Engineer: The target is RuvA, a subunit of the Holliday junction branch migration complex, from Bacillota.

Target sequence: MIEFIIGDIVDIKEDFTIIQNNNIGYKVFSSSNSLRNLEIGKKNQMIYTQLNVREDGLFLFGFITEEEMEMFNLLLRVSKIGPKIGIGILSALNPNQLKLAIMNKDIFTLCKAPGIGKKTAERIVLELKDRIDINIELEIENINSINNGHDEAIEALISLGYSRFEVERSIRNLDVENMEVEEIIRNALKKLSKN

Starting nanobody, numbered sequentially along the chain: QVQLVESGGGLVQAGGSLRLSCAASGFTISNYLVWWYRQAPGKEREWVAAILVNGRFIWYADSVKGRFTISRDNAKNTVYLQMNSLKPEDTAVYYCNVIFARGGYPVEEYWGQGTQVTVSA

Co-folded model of the target and the binder:
């Protein structure tokens, strides 16, 4: 739902920042590593976000890099690791340190994170070691389709940063055989901007 | 601030050539989708040509294929429309348009003020 926020950094606290976009201040919880790299008064800062919807509220978690966001999402797949503990782990270990600790089965280093005991650290290693490798390989294999006339419009929209799935959904009801490429792209962008 | 300025229009005889320029400031034009449109008096605005992603994608309306060429100069942050073999039907105000569309960002659109092209018989 909310994939990122671009705005001005208004405030930085111990475990969150406030980023202002169009006169709205968003409270974004982040790791201390991410918060350390923010500056109050910075303009046009981009923060990748993960919206967490719970019965007790809406929580926005934010990351300066996609790599940190990806590690956060992987951590949340481990049972007994919720967003607060996940942020705590990333505050104790940056993404590279965390990946190395997982790959090397380094229980001692994982236990440096607050709230992480030996059993939880062992669960992290067990559940994530192979998932990290699988996720990396899937991103590499996304390629090679045979091009035809409408594939140029699709590829152009993908080059603008939209996923293939959302692009294909945006054009599936269009009579593309009777439309100029300009019409195809503008209609697709209209639908993509509403989502 | 984002700004687009068209130039290079004028009066030319049929069969002649003009080169239009769309100079951009406030952003790097080669990263975005740039359109040329034209509007003749009493008619709806119509699409002419497009260029995207450093020229990886270039398209033309059927009415101008083979006569018009879109290009860019990254050093000058400018997109060009080379118009050859001009016809009286090409008479219009020509507009440059940029769409800021990237996944994860809002879609925004900007137009220039236009440049007049008049092709005499």
């Amino acid at each position: 739902m909310i994939e990122f926020i671009i705005g001005d950094i208004v405030d930085i606290k111990e475990d969150f920042t406030i980023i202002q976009n169009n006169n709205i201040g968003y409270k974004v919880f982040s790791s201390s590593n991410s918060l350390r790299n923010l500056e109050i008064g910075k303009k046009n800062q981009m923060i990748y976000t993960q919206l967490n919807v719970r019965e007790d509220g809406l929580f926005l978690f934010g990351f300066i890099t996609e790599e940190e966001m990806e590690m956060f999402n992987l951590l949340l797949r481990v049972s007994k690791i919720g967003p607060k503990i996940g942020i705590g782990i990333l505050s104790a270990l940056n993404p590279n340190q965390l990946k190395l600790a997982i790959m090397n089965k380094d229980i001692f280093t994982l236990c440096k994170a607050p709230g992480i005991g030996k059993k939880t650290a062992e669960r992290i290693v067990l559940e994530l070691k192979d998932r990290i490798d699988i996720n990396i390989e899937l991103e590499i294999e996304n390629i090679n389709s045979i091009n035809n006339g409408h594939d140029e419009a699709i590829e152009a929209l993908i080059s603008l940063g939209y996923s293939r799935f959302e692009v294909e959904r945006s054009i599936r009801n269009l009579d593309v055989e009777n439309m100029e490429v300009e019409e195809i792209i503008r209609n697709a962008l209209k639908k993509l901007s509403k989502n | 601030q984002v700004q687009l300025v068209e130039s290079g229009g004028g009066l030319v005889q049929a069969g002649g050539s003009l080169r239009l320029s769309c100079a951009a400031s406030g952003f790097t034009i080669s990263n975005y989708l740039v359109w040329w449109y034209r509007q003749a008096p009493g008619k709806e605005r119509e699409w002419v040509a497009a260029i995207l992603v450093n020229g990886r994608f270039i398209w033309y309306a059927d009415s101008v294929k083979g006569r018009f060429t879109i290009s860019r100069d990254n050093a000058k942050n400018t997109v060009y429309l080379q118009m050859n073999s001009l016809k009286p039907e090409d008479t219009a105000v020509y507009y440059c348009n940029v769409i800021f569309a990237r996944g994860g960002y809002p879609v925004e659109e900007y137009w220039g003020q236009g440049t007049q092209v008049t092709v005499s018989a």

Analyst: Every structure and binding effect here is a computed estimate, not a measurement.

Engineer: Can F57→K/R102→V be regarded as beneficial for engaging the target?

Analyst: No, it is predicted to be inconsequential. In CDR2, K57 trades packing on target E155 and A156 for a salt bridge to E155. In CDR3, residue 102 moves from target L160 to K112. Gains and losses may cancel, and the starting design remains the current lead.

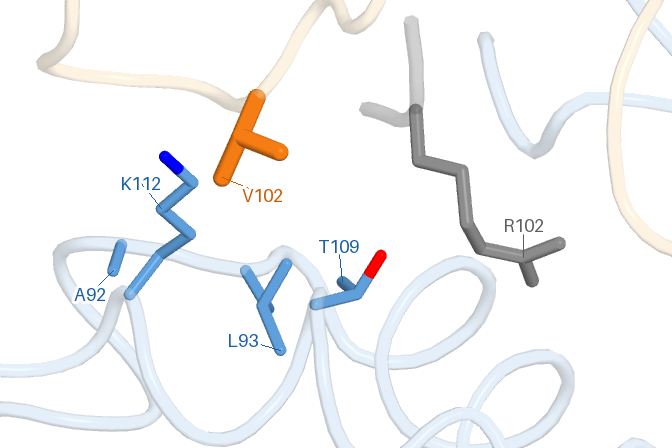
R102→V near target A92, L93, T109 and K112, with the old side chain gray, the new one orange and target residues blue. Only one of the repeated predictions is pictured each time, with dashes for its possible hydrogen bonds; the text goes by what most predictions agree on, which may be fewer bonds.

Engineer: Give a verdict on V53→P/Y105→G: tighter, looser, or the same binding?

Analyst: Looser, by prediction, so neither is kept. CDR2 residue 53 goes from grazing target S159 to packing on L160, but binder A101 loses target L189. In CDR3, Y105 has no stable contact and glycine only brushes target S193. Both substitutions change backbone freedom, which may unsettle the loops.

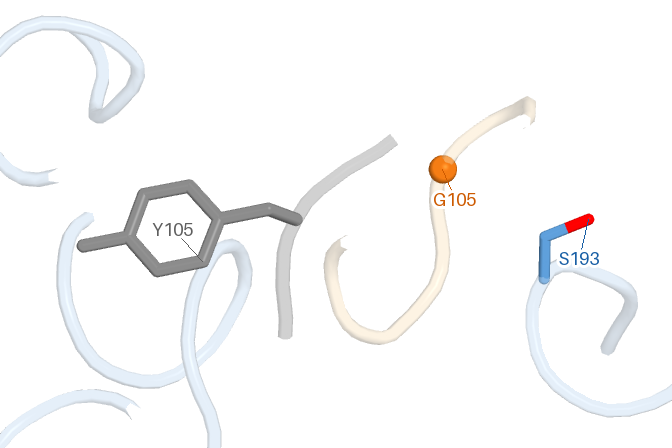
Y105→G near target S193.

Engineer: Does G103→N reduce binding?

Analyst: No, predicted binding holds, and the current lead stays. This CDR3 residue keeps its backbone hydrogen bond to target L160, adds one to the G161 backbone, and packs on G161 and Y162. The pose shifts too, and the extra contacts bring no evident benefit.

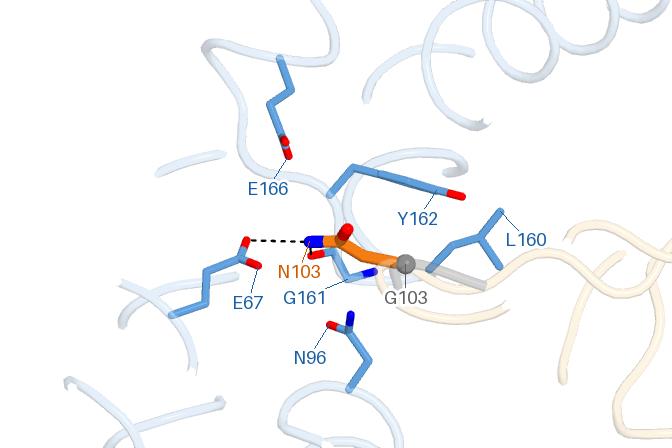
G103→N near target L160, G161 and Y162.

Engineer: Is R102→H/Y105→L/V107→T expected to enhance or reduce affinity?

Analyst: It is expected to enhance it, and becomes the current lead. H102 leaves target L160 for L93, Q97 and T109. L105, unlike the tyrosine, settles against target A92 and K112 and bonds backbone to backbone with K194. T107 turns packing on target S193 into a hydrogen bond. Binder G103 and G104 also gain backbone bonds, so CDR3 seems better seated, though no single substitution can take the credit.

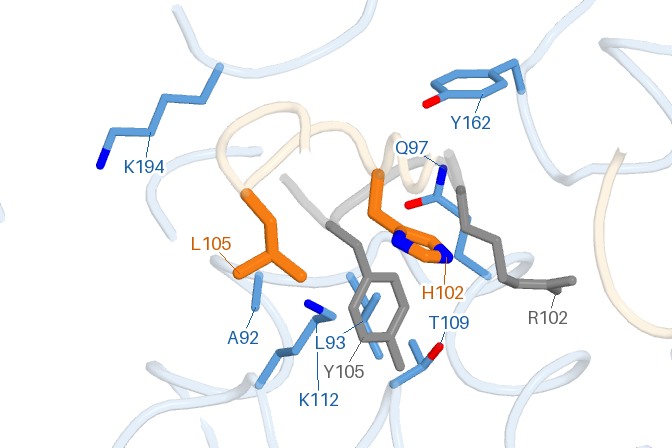
R102→H/Y105→L near target A92, L93, Q97, T109, K112 and K194.

Engineer: How does W35→N/L52→P affect recognition of the target?

Analyst: Predicted recognition suffers badly, and the variant is dropped. In the current lead, CDR1's W35 rests on target E182, I185 and R186, and CDR2's L52 on A156 and L160. The variant has no reliable placement, so its contacts are unknown. Losing a broad aromatic surface could be responsible, as could proline distorting a strand.

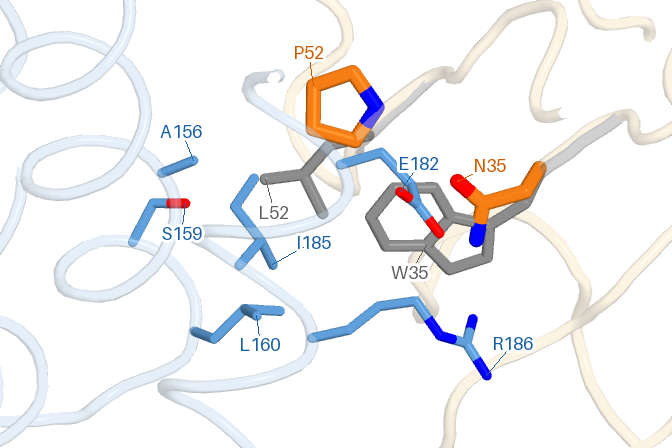
W35→N/L52→P laid onto the earlier pose, near target A156, L160, E182, I185 and R186.

Engineer: Is L33→F/F100→I beneficial?

Analyst: No, it makes little predicted difference and is not carried forward. CDR1's L33 only skims target I185, whereas phenylalanine packs on A156, L160, I185 and L189. CDR3 residue 100 meets target F108 either way, and binder H102 loses target Q97. Covering more hydrophobic surface does not guarantee a gain.

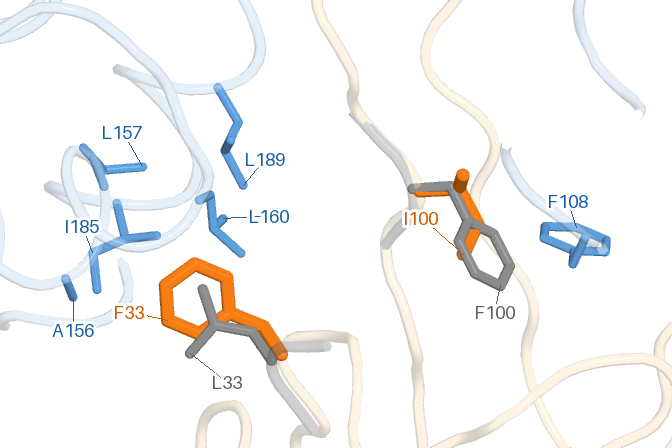
L33→F/F100→I near target F108, A156, L160, I185 and L189.

Engineer: Tighter, looser or the same for I99→L/G103→F?

Analyst: Tighter in the prediction, making this the current lead. Within CDR3, L99 keeps target L189 and adds R186. F103 retains the backbone bond to target K194, gains one to Q97, and lays its ring against N33, R36 and N94. Polar side chains can offer packing surfaces too, and the ring plausibly uses space that glycine leaves empty.

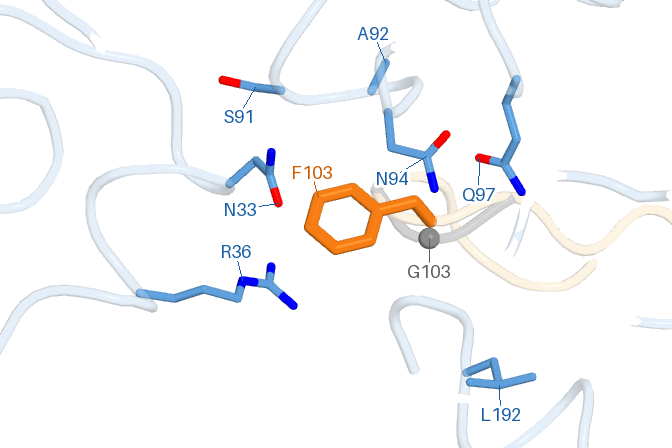
G103→F near target N33, R36, N94 and Q97.

Engineer: Does H102→A weaken binding?

Analyst: No, it increases predicted binding and joins the current lead. The histidine's packing on target L93, Q97 and T109 goes, and A102 takes over binder A101's backbone bond to target Y162. Binder F100 moves from target F108 to T109 and K112, while binder Y32 gains F108. This lone substitution suggests that a small side chain lets its neighbours settle better.

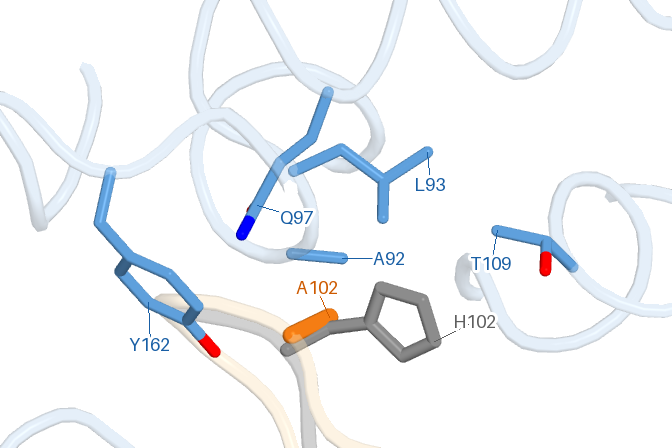
H102→A near target L93, Q97, T109 and Y162.

Engineer: What is expected of Y32→F/V53→N/F57→T/L105→D for affinity?

Analyst: A large predicted reduction, so the current lead stands. Without its hydroxyl, CDR1 residue 32 loses hydrogen bonds to target D106 and T109. T57 gives up target E155, A156 and S159, and D105 loses A92, K112 and K194. N53 does gain hydrogen bonds to target S159 and packing on L160, but the losses across all three loops apparently dominate.

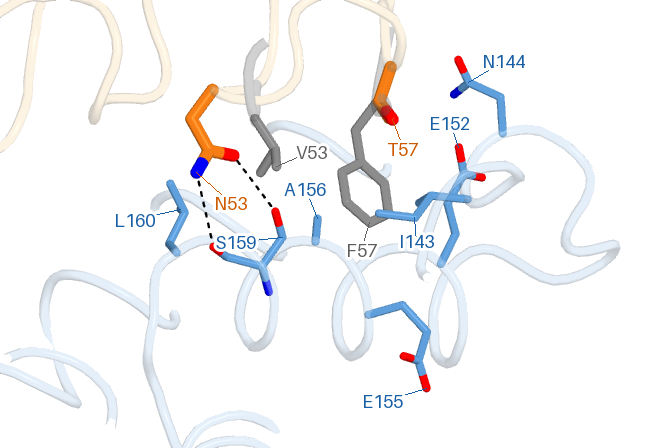
F57→T/V53→N near target I143, N144, E155, A156, S159 and L160.

Engineer: Can you help me understand how F27→E/L99→I/F100→W/A101→G affects recognition?

Analyst: Modelled recognition falls sharply, and none is kept. In CDR1, E27 abandons the phenylalanine's contact with target F108. I99 loses target R186, W100 moves from T109 and K112 to F108, and G101 exchanges packing on L189 for a backbone bond to Y162. Binder Y32 loses its hydrogen bonds and packing too. Disrupting the aromatic cluster around target F108 is a plausible cause.

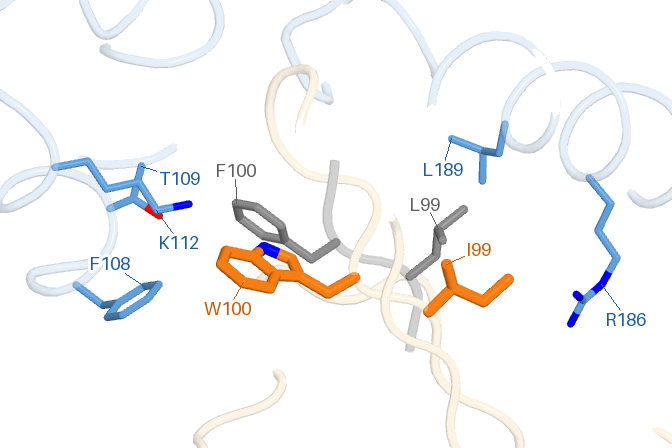
F100→W/L99→I near target F108, T109, K112, R186 and L189.

Engineer: Would F27→W/F100→Y count as beneficial?

Analyst: No, it is predicted to be strongly detrimental and is set aside. W27 still meets target F108, while Y100 keeps K112, adds F108 and hydrogen-bonds to T109. Yet binder Y32 loses target F108, and binder A102 and F103 lose backbone bonds to target Y162 and K194. The larger side chains may displace their neighbours.

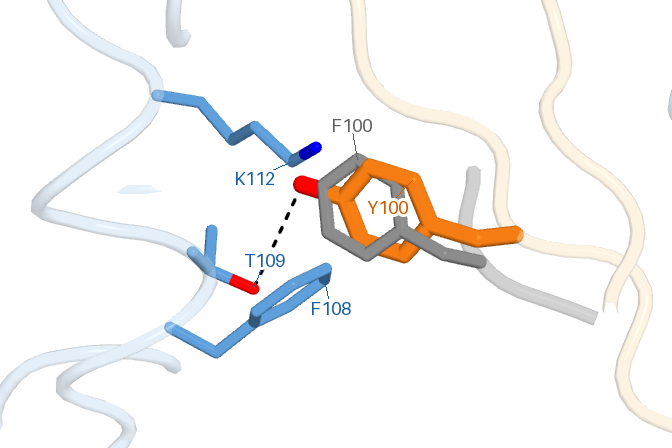
F100→Y near target F108, T109 and K112.

Engineer: What is the verdict on Y32→D/V53→F/F103→L?

Analyst: Much looser, as computed, so the current lead stays. D32 loses target D106, T109 and F108, perhaps partly because its charge is repelled by D106. F53 finds no stable partner. L103 packs on target N33, R36 and Y162, but loses N94 and the backbone bonds to Q97 and K194.

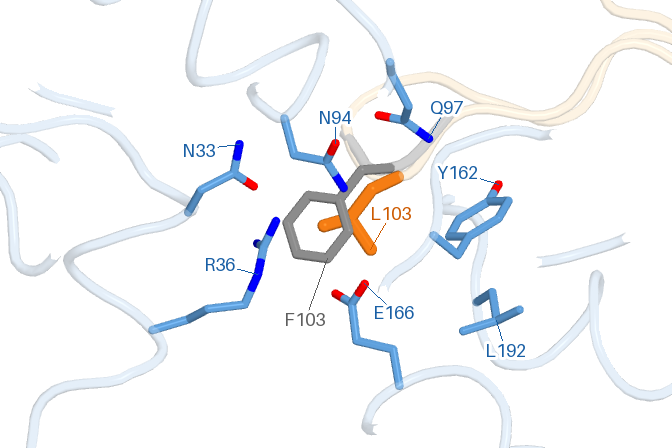
F103→L near target N33, R36, N94, Q97 and Y162.

Engineer: Does F100→E/L105→M reduce binding?

Analyst: Yes, predicted binding drops heavily, and neither is retained. E100 loses target T109 and K112, making no steady salt bridge with that lysine. M105 gives up target A92, K112 and K194 and only grazes S193. The pose shifts, and binder V2 and F27 leave target F108. The surface around target K112 seems to suit well-fitted hydrophobic groups more than an opposite charge.

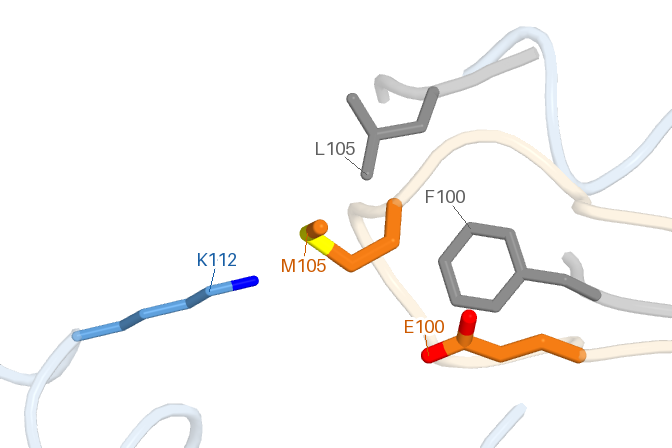
L105→M/F100→E near target K112.

Engineer: Should F100→V/A102→G/F103→G enhance or reduce affinity?

Analyst: It is expected to reduce it, leaving the current lead in place. V100 keeps target K112 and swaps T109 for F108. G102 loses the bond to target Y162. G103 keeps its backbone bonds but sheds the ring's packing, and binder A101 loses target L189. The glycines may leave CDR3 too flexible and underpacked.

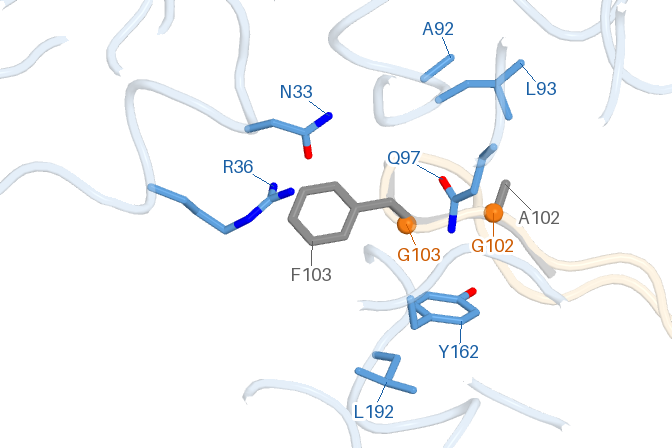
F103→G/A102→G near target N33, R36, Q97 and Y162.

Engineer: What happens to recognition with F57→N/A102→V/G104→N?

Analyst: It suffers greatly in the prediction, so the variant is discarded. N57 merely brushes target E155, where phenylalanine covers I143, E155, A156 and S159. V102 trades the bond to target Y162 for packing on L93. Binder N104 replaces glycine's backbone bond to target A92 with bonds to S32, R36 and S91. These apparently cannot offset lost packing or a crowded CDR3 turn.

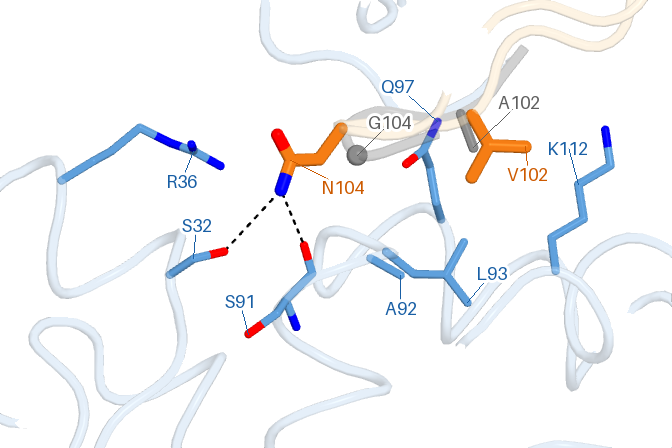
A102→V/G104→N near target S32, R36, S91, A92 and L93.

Engineer: Can L33→I/L52→A/V53→N/N54→Q be considered beneficial?

Analyst: Yes, it is predicted to be beneficial and becomes the current lead. A52 gives up target A156 and L160, but I33 and N53 now pack on L160. N53 also hydrogen-bonds to the side chain and backbone of target S159, which valine only skims. Q54, previously without a partner, just reaches target N104. Asparagine suits this polar spot, though V53→N also appears in an earlier variant that fares badly, so context matters.

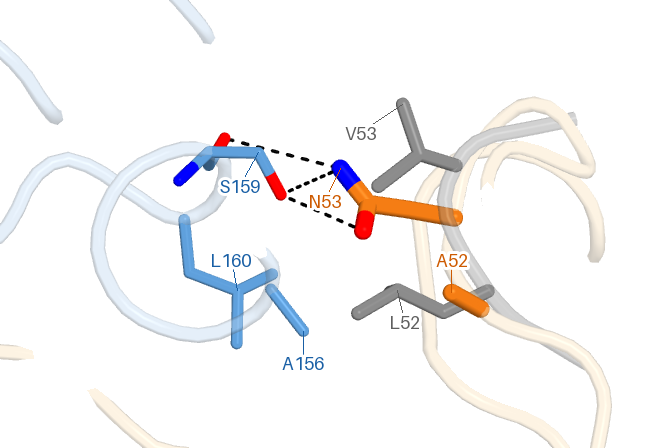
V53→N/L52→A near target A156, S159 and L160.

Engineer: Is binding tighter, looser or unchanged with F27→Y/T107→L/Y110→F?

Analyst: Predicted to be looser, so none is adopted. Y27 still packs on target F108, and L107 extends from K190 to L189 and S193. At the end of CDR3, F110 keeps target F108 but lacks the hydroxyl that bonds to K112. Binder Y32 also loses target F108, and N53 loses L160. These losses may outweigh the leucine's added packing.

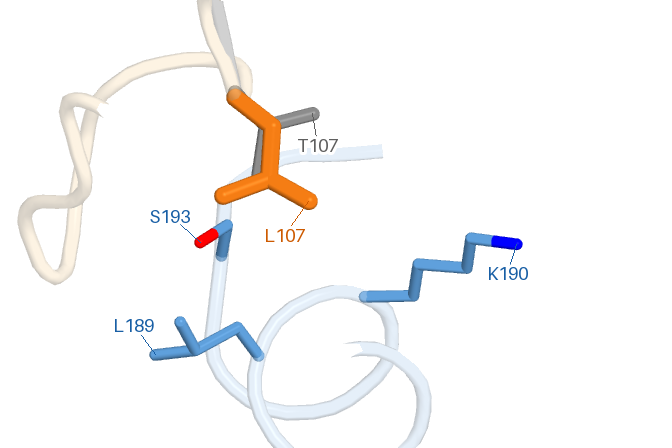
T107→L near target L189, K190 and S193.

Engineer: Does F27→Y/W59→S weaken binding?

Analyst: Yes, it weakens predicted binding greatly and is not kept. In CDR2, S59 preserves the hydrogen bond to target E152 but loses tryptophan's packing on E152, A156, V181 and I185. Y27 loses target F108, and binder Y32 and N53 lose hydrogen bonds. The missing tryptophan surface is a likely cause, although it is not isolated.

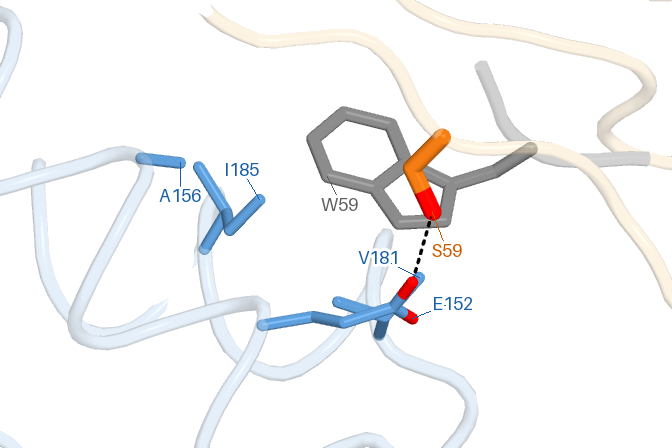
W59→S near target E152, A156, V181 and I185.

Engineer: Which design comes out best overall?

Analyst: The one carrying L33→I/L52→A/V53→N/N54→Q/I99→L/R102→A/G103→F/Y105→L/V107→T. It is predicted to bind far better than the start, with a confidently modelled interface.

Final sequence: QVQLVESGGGLVQAGGSLRLSCAASGFTISNYIVWWYRQAPGKEREWVAAIANQGRFIWYADSVKGRFTISRDNAKNTVYLQMNSLKPEDTAVYYCNVLFAAFGLPTEEYWGQGTQVTVSA

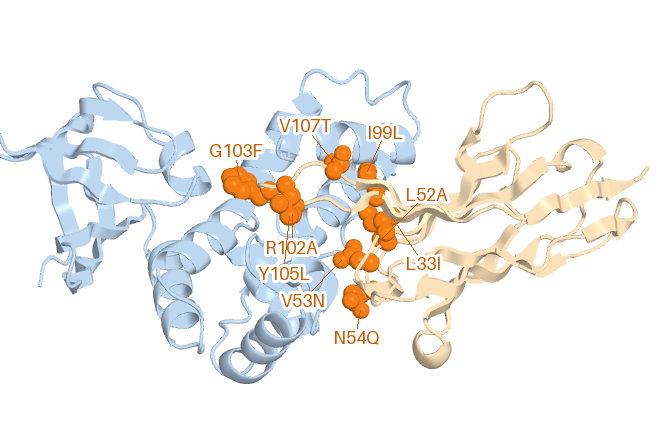
The final complex, with the target pale blue, the binder pale orange and side chains that differ from the start as orange spheres.

Engineer: What does this target want from a binder?

Analyst: The predictions favor broad aromatic packing supported by hydrogen bonds. Binder W35, Y37, W47 and W59 cover the helical surface around target E152, A156 and E180 to R186, while binder Y37, N97 and E109 bond to target R186. Binder F27, Y32, F100 and Y110 surround target F108, with the tyrosines bonding to target D106, T109 and K112.

In CDR3, they favor leucine at 99 and 105, a small alanine at 102, phenylalanine at 103 and glycine at 104. In CDR2, they favor N53 against target S159 and F57 against E155 and A156.

They discourage acidic residues at binder positions 27, 32, 100 and 105, larger rings at 27 and 100, proline in CDR2, and shrinking W35 or W59. Those warnings come from combined substitutions, so individual blame is uncertain. Throughout, added contacts tend to help only when the neighbouring packing and backbone bonds survive.